Interviewer: A phenylalanine stands out just ahead of the glycine tail of our target, the sulfur carrier protein ThiS from Bacillota.

The target sequence is: MCMKVNGKERAVPAEGTVLALLKELGHDPQRVAVEKNGTIIPRAQFAEEKLTDADHLEVVCFVGGG

The starting nanobody is: EVQLLESGGGEVQPGGSLRLSCAASGFTLSKYWMSWYRQAPGKQREWVSTISRRGGTLYAESVKGRFTISRDNAKNTLYLQMSSLRAEDTAVYYCAKHESPTYDYYGGDEAAYWGQGTLVTVKP

This is the structural model for those sequences.
């Protein structure tokens, strides 16, 4: 059982946070927007926001990605 | 044939307000993440605000509390309500459509469709 990120299955990171996921994806946390289960996760909360196998995330990059 | 047409720019006094519009065609606006960007003379283009498919909003710190992104799905139009305008807000403002969230594992390329921009000038 895996969470979904941008429509694809992905295992929850060992640390279990949005920030850990962004690091695994190679994203700069300062340049992305994250929505978890329909709720925008503020950048300040990336390190504290927990993930589960039931979660659906959308990750969008800014600058250069529009 | 994605098209984005910005309007509503103009000259305004410091502390004033403007509402920018972005009429979208060729796609359903609410199915995509949409953003406003701006580019001041001699500067790099910078991100201003984003609205998610579900209506969640994000703002750059420089505009938080002064700008409001919104949309009207019936009119397929994105808005940026700007208030408390300052000289540093002078820029060409662009509407941008993000790629579908179903692309590759890194959130996809940063390619986006852009409008031609609308100029906002905040007078000294």

How do they meet?

Designer: That phenylalanine, target F62, rests against binder W47 and T50. Binder W33 covers target A33, E35, I40, E58 and V60, while binder R53 forms a salt bridge with target E58. Numbering is sequential along each chain, with no antibody scheme. All structures and outcomes here are computed predictions, without laboratory measurement.

Interviewer: What does Y106→D do in the binder's CDR3 loop?

Designer: Predicted binding is stronger, and this mutant becomes the parent sequence. The tyrosine lies against target L25, whereas the aspartate has no lasting partner, so the contacts don't explain the gain.

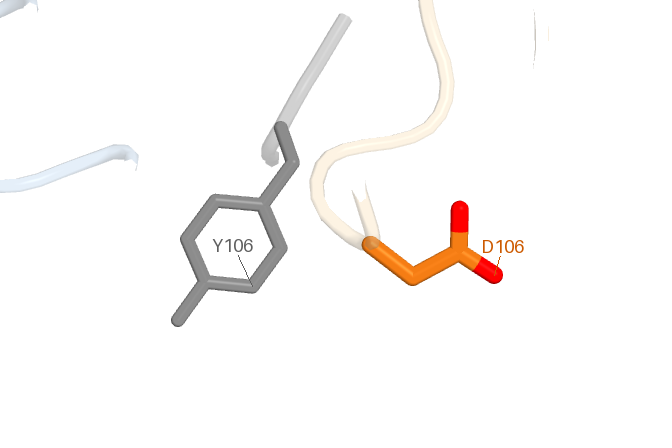
The Y106→D edit, with no target residue near enough to draw; close-ups show old side chains in gray, new ones in orange and target residues in blue. Each close-up shows one of several predicted models, with close polar atoms joined by dashes; the text counts only contacts that most of the models share.

Interviewer: And R54→H with L58→D, in CDR2?

Designer: The modelled interface improves, and both edits are kept. Binder H54 adds a hydrogen bond to target E35, which the arginine only leans on. Position 58 trades hydrophobic contact with target A33 and I40 for a salt bridge to target R43. Either polar pairing could account for the gain.

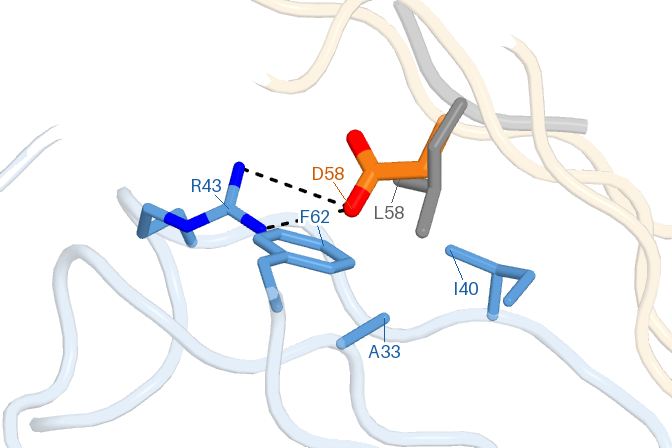
The L58→D edit beside target A33, I40, R43 and F62.

Interviewer: How about R53→Y in CDR2 with Y105→L, G107→S and A111→M in CDR3?

Designer: Predicted binding is much weaker, so the parent sequence stays. At binder position 53, a hydrogen bond and packing replace the salt bridge to target E58, and position 107 loses its backbone bond to target C61. Both losses are plausible causes, but the edits aren't separated.

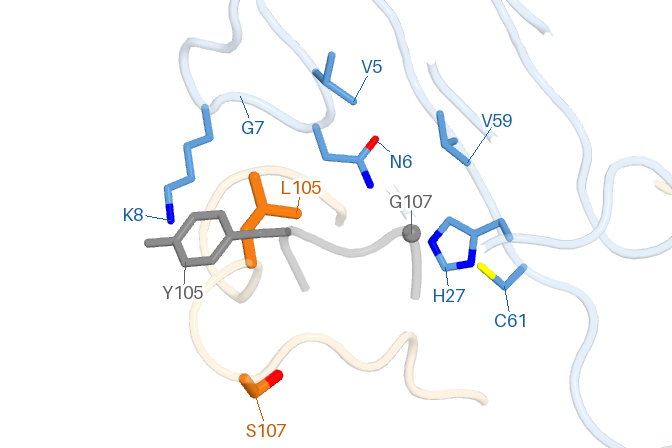
The Y105→L and G107→S edits near target N6, K8, H27 and C61.

Interviewer: What comes of D109→Y and A111→P in CDR3?

Designer: They are predicted to improve binding, and both carry forward. The aspartate only grazes the target. The tyrosine lies against target N6, E58 and V60, and its backbone hydrogen-bonds to that of target V59 and C61, much as neighbouring strands pair. Proline settles on target V63, which alanine hardly reaches. Together these seem to outweigh the contacts that binder P101 loses.

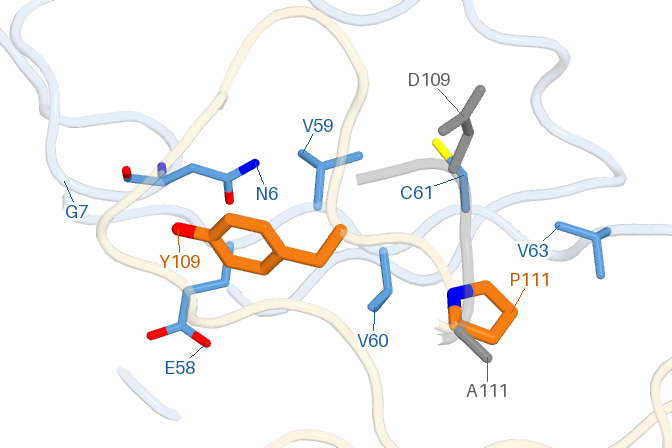
The D109→Y and A111→P edits with target N6, E58, V59, V60, C61 and V63.

Interviewer: And S100→G, in the same loop?

Designer: It is predicted to be harmless but brings no gain, so it isn't kept. Neither residue makes a stable contact with the target.

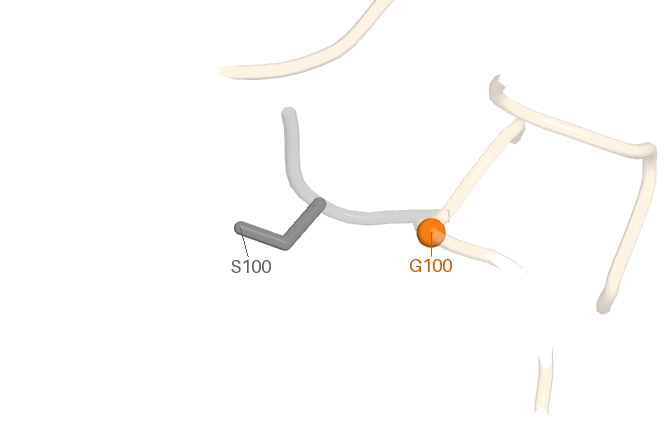
The S100→G edit, with no target residue near enough to draw.

Interviewer: What happens with D58→Y?

Designer: The modelled interface deteriorates, and aspartate stays. Tyrosine covers target A33 and I40 and hydrogen-bonds to the backbone of target V34 and I41, but gives up the salt bridge to target R43. The charge pair appears to be worth more than those added contacts.

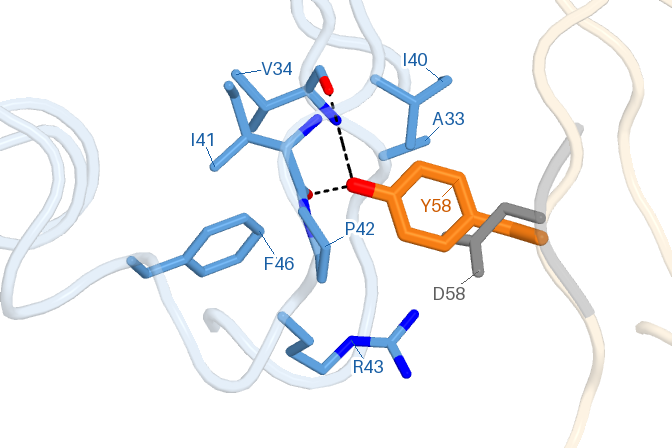
The D58→Y edit among target A33, V34, I40, I41 and R43.

Interviewer: What about S100→G, T102→D, Y105→D and G107→W together?

Designer: This CDR3 set is expected to help, and all of it enters the parent sequence. Where glycine only skims the surface, tryptophan spreads over target V5, K8, R10 and L25, and its backbone hydrogen-bonds to target H27. A broad ring suits both hydrophobic residues and the carbon stretches of lysine and arginine. The other new residues have no stable target contacts, though they could still contribute.

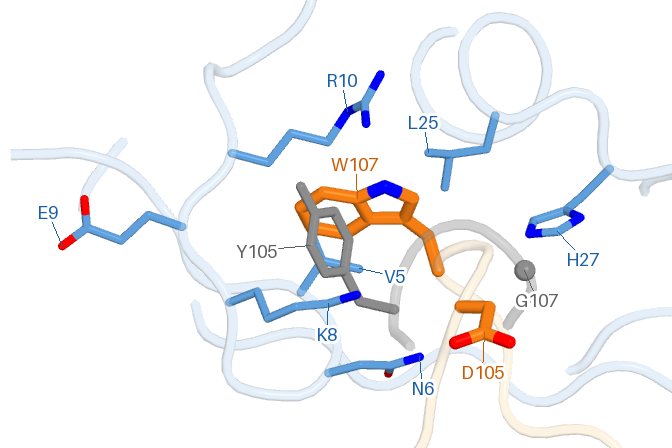
The G107→W and Y105→D edits with target V5, K8, R10, L25 and H27.

Interviewer: And W107→R alone?

Designer: That is predicted to impair binding, so tryptophan remains. Arginine keeps the backbone bond to target H27 but loses the ring's packing, which suggests the packing matters. Its positive charge may also sit poorly near target K8 and R10.

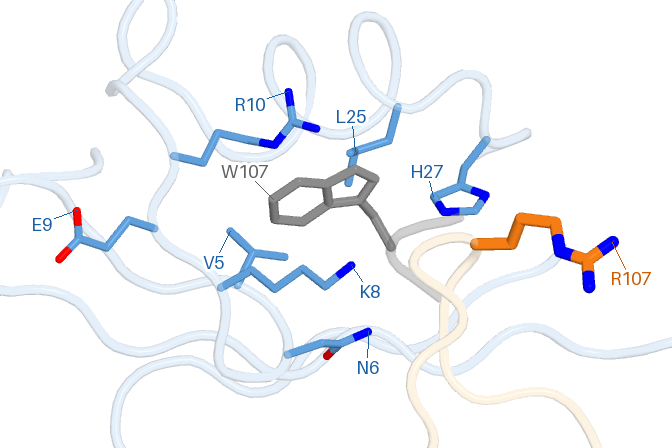
The W107→R edit near target V5, K8, R10, L25 and H27.

Interviewer: How does R53→Y with D58→T fare?

Designer: Predicted binding is weaker, and neither is kept. The salt bridges to target E58 and R43 both disappear, as does binder W33's hydrogen bond to target E58. The new tyrosine still bonds to that glutamate, but threonine only brushes target A33 and I40. Neutral groups seem poor substitutes for this pair of charges.

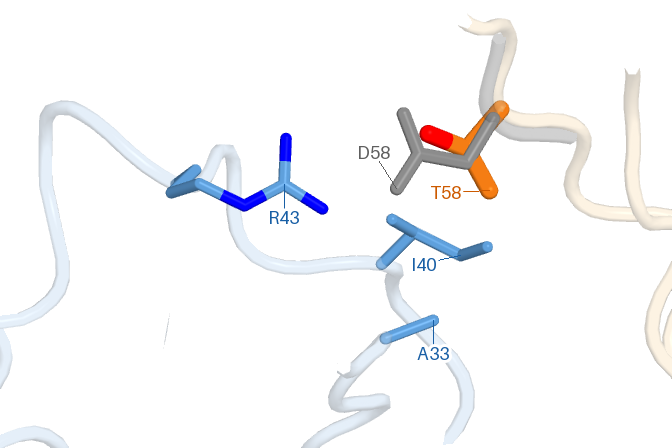
The D58→T edit beside target A33, I40 and R43.

Interviewer: What of Y109→I with P111→G?

Designer: The modelled interface deteriorates sharply, leaving the parent sequence unchanged. Isoleucine still touches target V60 but lacks the backbone pairing, and glycine lets go of target V63. Binder W107 also loses target V5 and K8, so the disturbance probably spreads along CDR3.

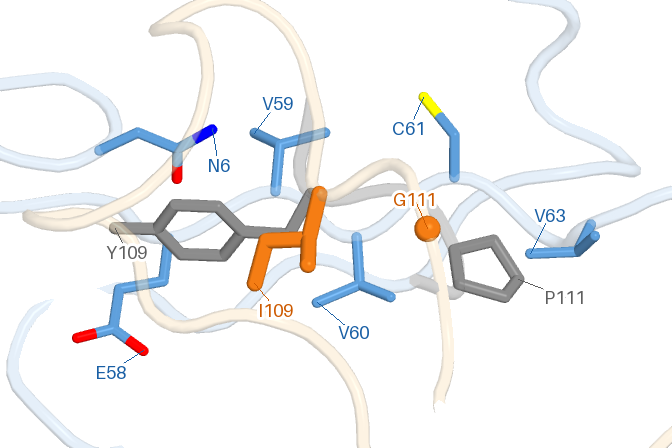
The Y109→I and P111→G edits with target V59, V60, C61 and V63.

Interviewer: And the mutant combining D58→N, D104→G, G108→V and P111→L?

Designer: It is expected to hurt badly and is dropped. Asparagine loses the salt bridge to target R43, position 104 loses its hydrogen bonds to target N6 and K8, and leucine leaves target V63. Valine gains contact with target H27, V59, V60 and C61, apparently too little to compensate. No single edit can take the blame.

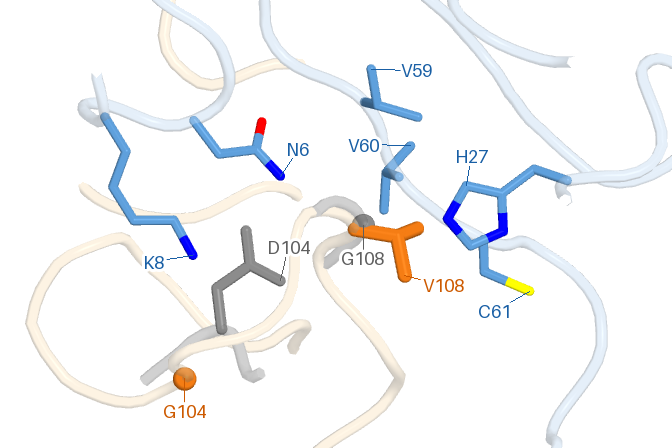
The G108→V and D104→G edits near target N6, K8, H27, V59, V60 and C61.

Interviewer: What follows from S52→T in CDR2 with P111→G?

Designer: Predicted binding is far weaker, so both are discarded. Threonine preserves serine's hydrogen bond to target E35, but glycine loses target V63 and the binder shifts position. Binder W33 leaves target I40, and binder W107 leaves target V5 and K8. Both mutants with glycine at 111 fare poorly, hinting that proline's rigidity supports the loop, although neither isolates it.

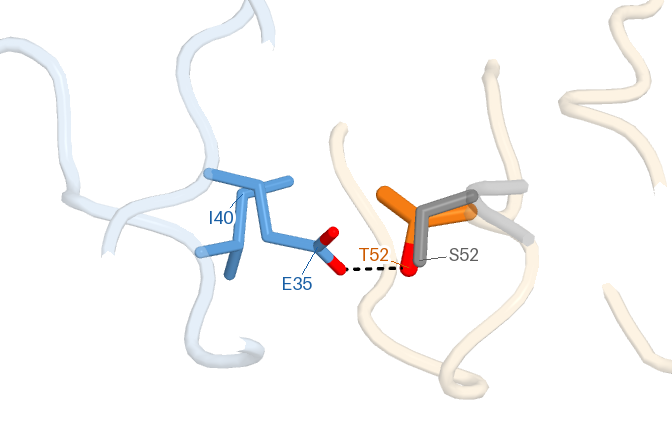
The S52→T edit beside target E35 and I40.

Interviewer: How about Y109→M?

Designer: Predicted binding is about the same, and the parent sequence keeps tyrosine. Methionine loses contact with target E58 but retains target N6 and V60, along with the backbone pairing. An aromatic ring therefore seems optional here.

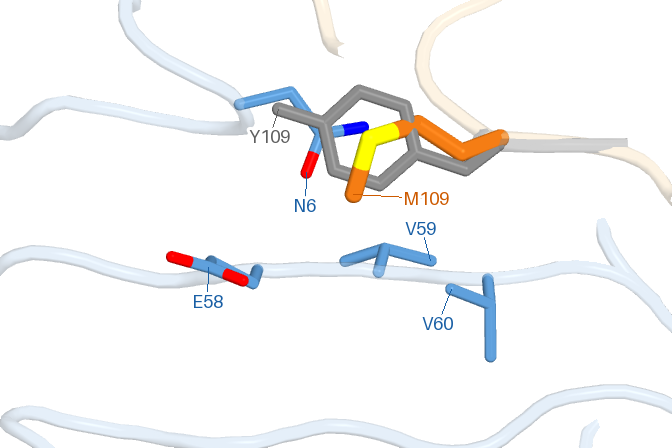
The Y109→M edit with target N6, E58, V59 and V60.

Interviewer: And G56→F in CDR2 with Y109→R?

Designer: The pair is predicted to be very harmful and is set aside. Phenylalanine reaches target T39 and I40, where glycine makes little contact. Arginine, however, loses tyrosine's packing and keeps only the backbone bond to target C61, while binder W107 comes away from target K8 and R10.

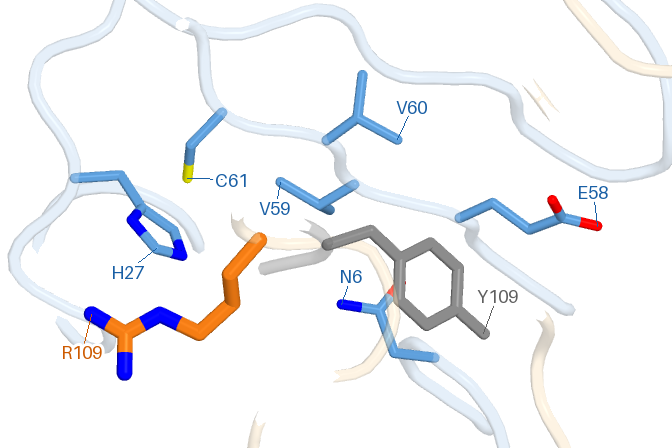
The Y109→R edit among target N6, H27, E58, V59, V60 and C61.

Interviewer: What do D58→K, D104→F, G108→E and E110→R do?

Designer: They are predicted to impair binding severely, and none is kept. Lysine rests on target A33 and F62 but cannot pair with the like-charged target R43. Phenylalanine forfeits the hydrogen bonds to target N6 and K8. The new glutamate bonds to target H27 and the new arginine touches target C61, seemingly without offsetting those losses.

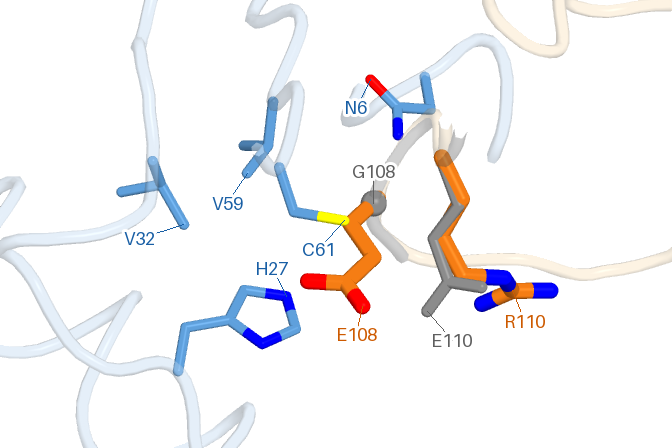
The G108→E and E110→R edits near target N6, H27, V32, V59 and C61.

Interviewer: And Y109→R by itself?

Designer: It is expected to hurt, so tyrosine stays. Arginine only skirts target V59, V60 and C61, the backbone pairing goes, and binder W107 again loses target K8 and R10. This edit thus probably explains part of the larger drop seen with G56→F.

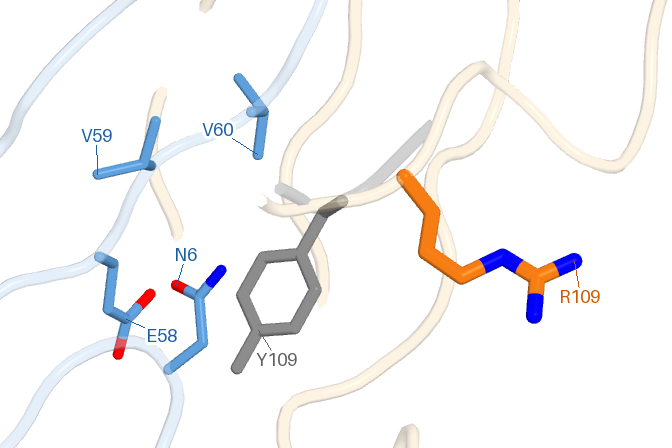
The Y109→R edit beside target N6, E58, V59 and V60.

Interviewer: Which design comes out best overall?

Designer: The one carrying R54→H, L58→D, S100→G, T102→D, Y105→D, Y106→D, G107→W, D109→Y and A111→P. Its predicted binding is far stronger than the starting nanobody's, and its interface is modelled with confidence.

Its sequence is: EVQLLESGGGEVQPGGSLRLSCAASGFTLSKYWMSWYRQAPGKQREWVSTISRHGGTDYAESVKGRFTISRDNAKNTLYLQMSSLRAEDTAVYYCAKHEGPDYDDDWGYEPAYWGQGTLVTVKP

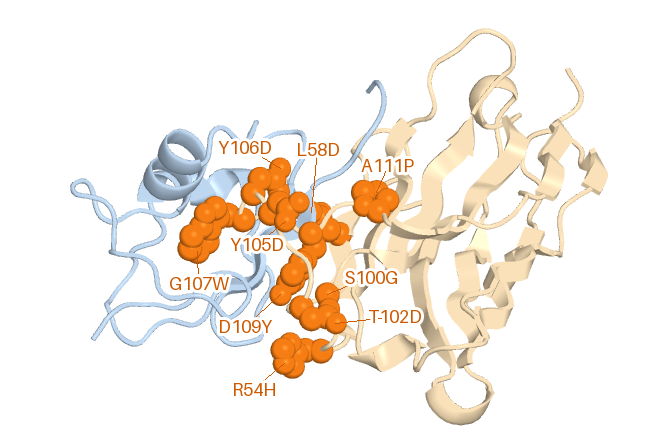
The whole final complex, with the target in pale blue, the binder in pale orange and side chains that differ from the start as orange spheres.

Interviewer: So what does this target want from a binder?

Designer: The predictions favor a CDR3 that pairs its backbone with target V59 and C61, using tyrosine or methionine at 109. Around that, they favor tryptophan at 107 over target V5, K8, R10 and L25 and, on evidence from combined edits, proline at 111 and aspartate at 104.

In CDR2 they favor complementary charges, with binder D58 facing target R43 and binder R53 facing target E58, plus hydrogen bonds from binder S52 and H54 to target E35. Binder aromatics W33, Y37, W47 and W114 cover target V60, F62 and V63, though no edit tests them.

They disfavor arginine at binder positions 107 and 109, replacing the aspartate at 58, and combinations that remove the proline at 111. Extra contacts are not expected to help when they cost a salt bridge or the backbone pairing.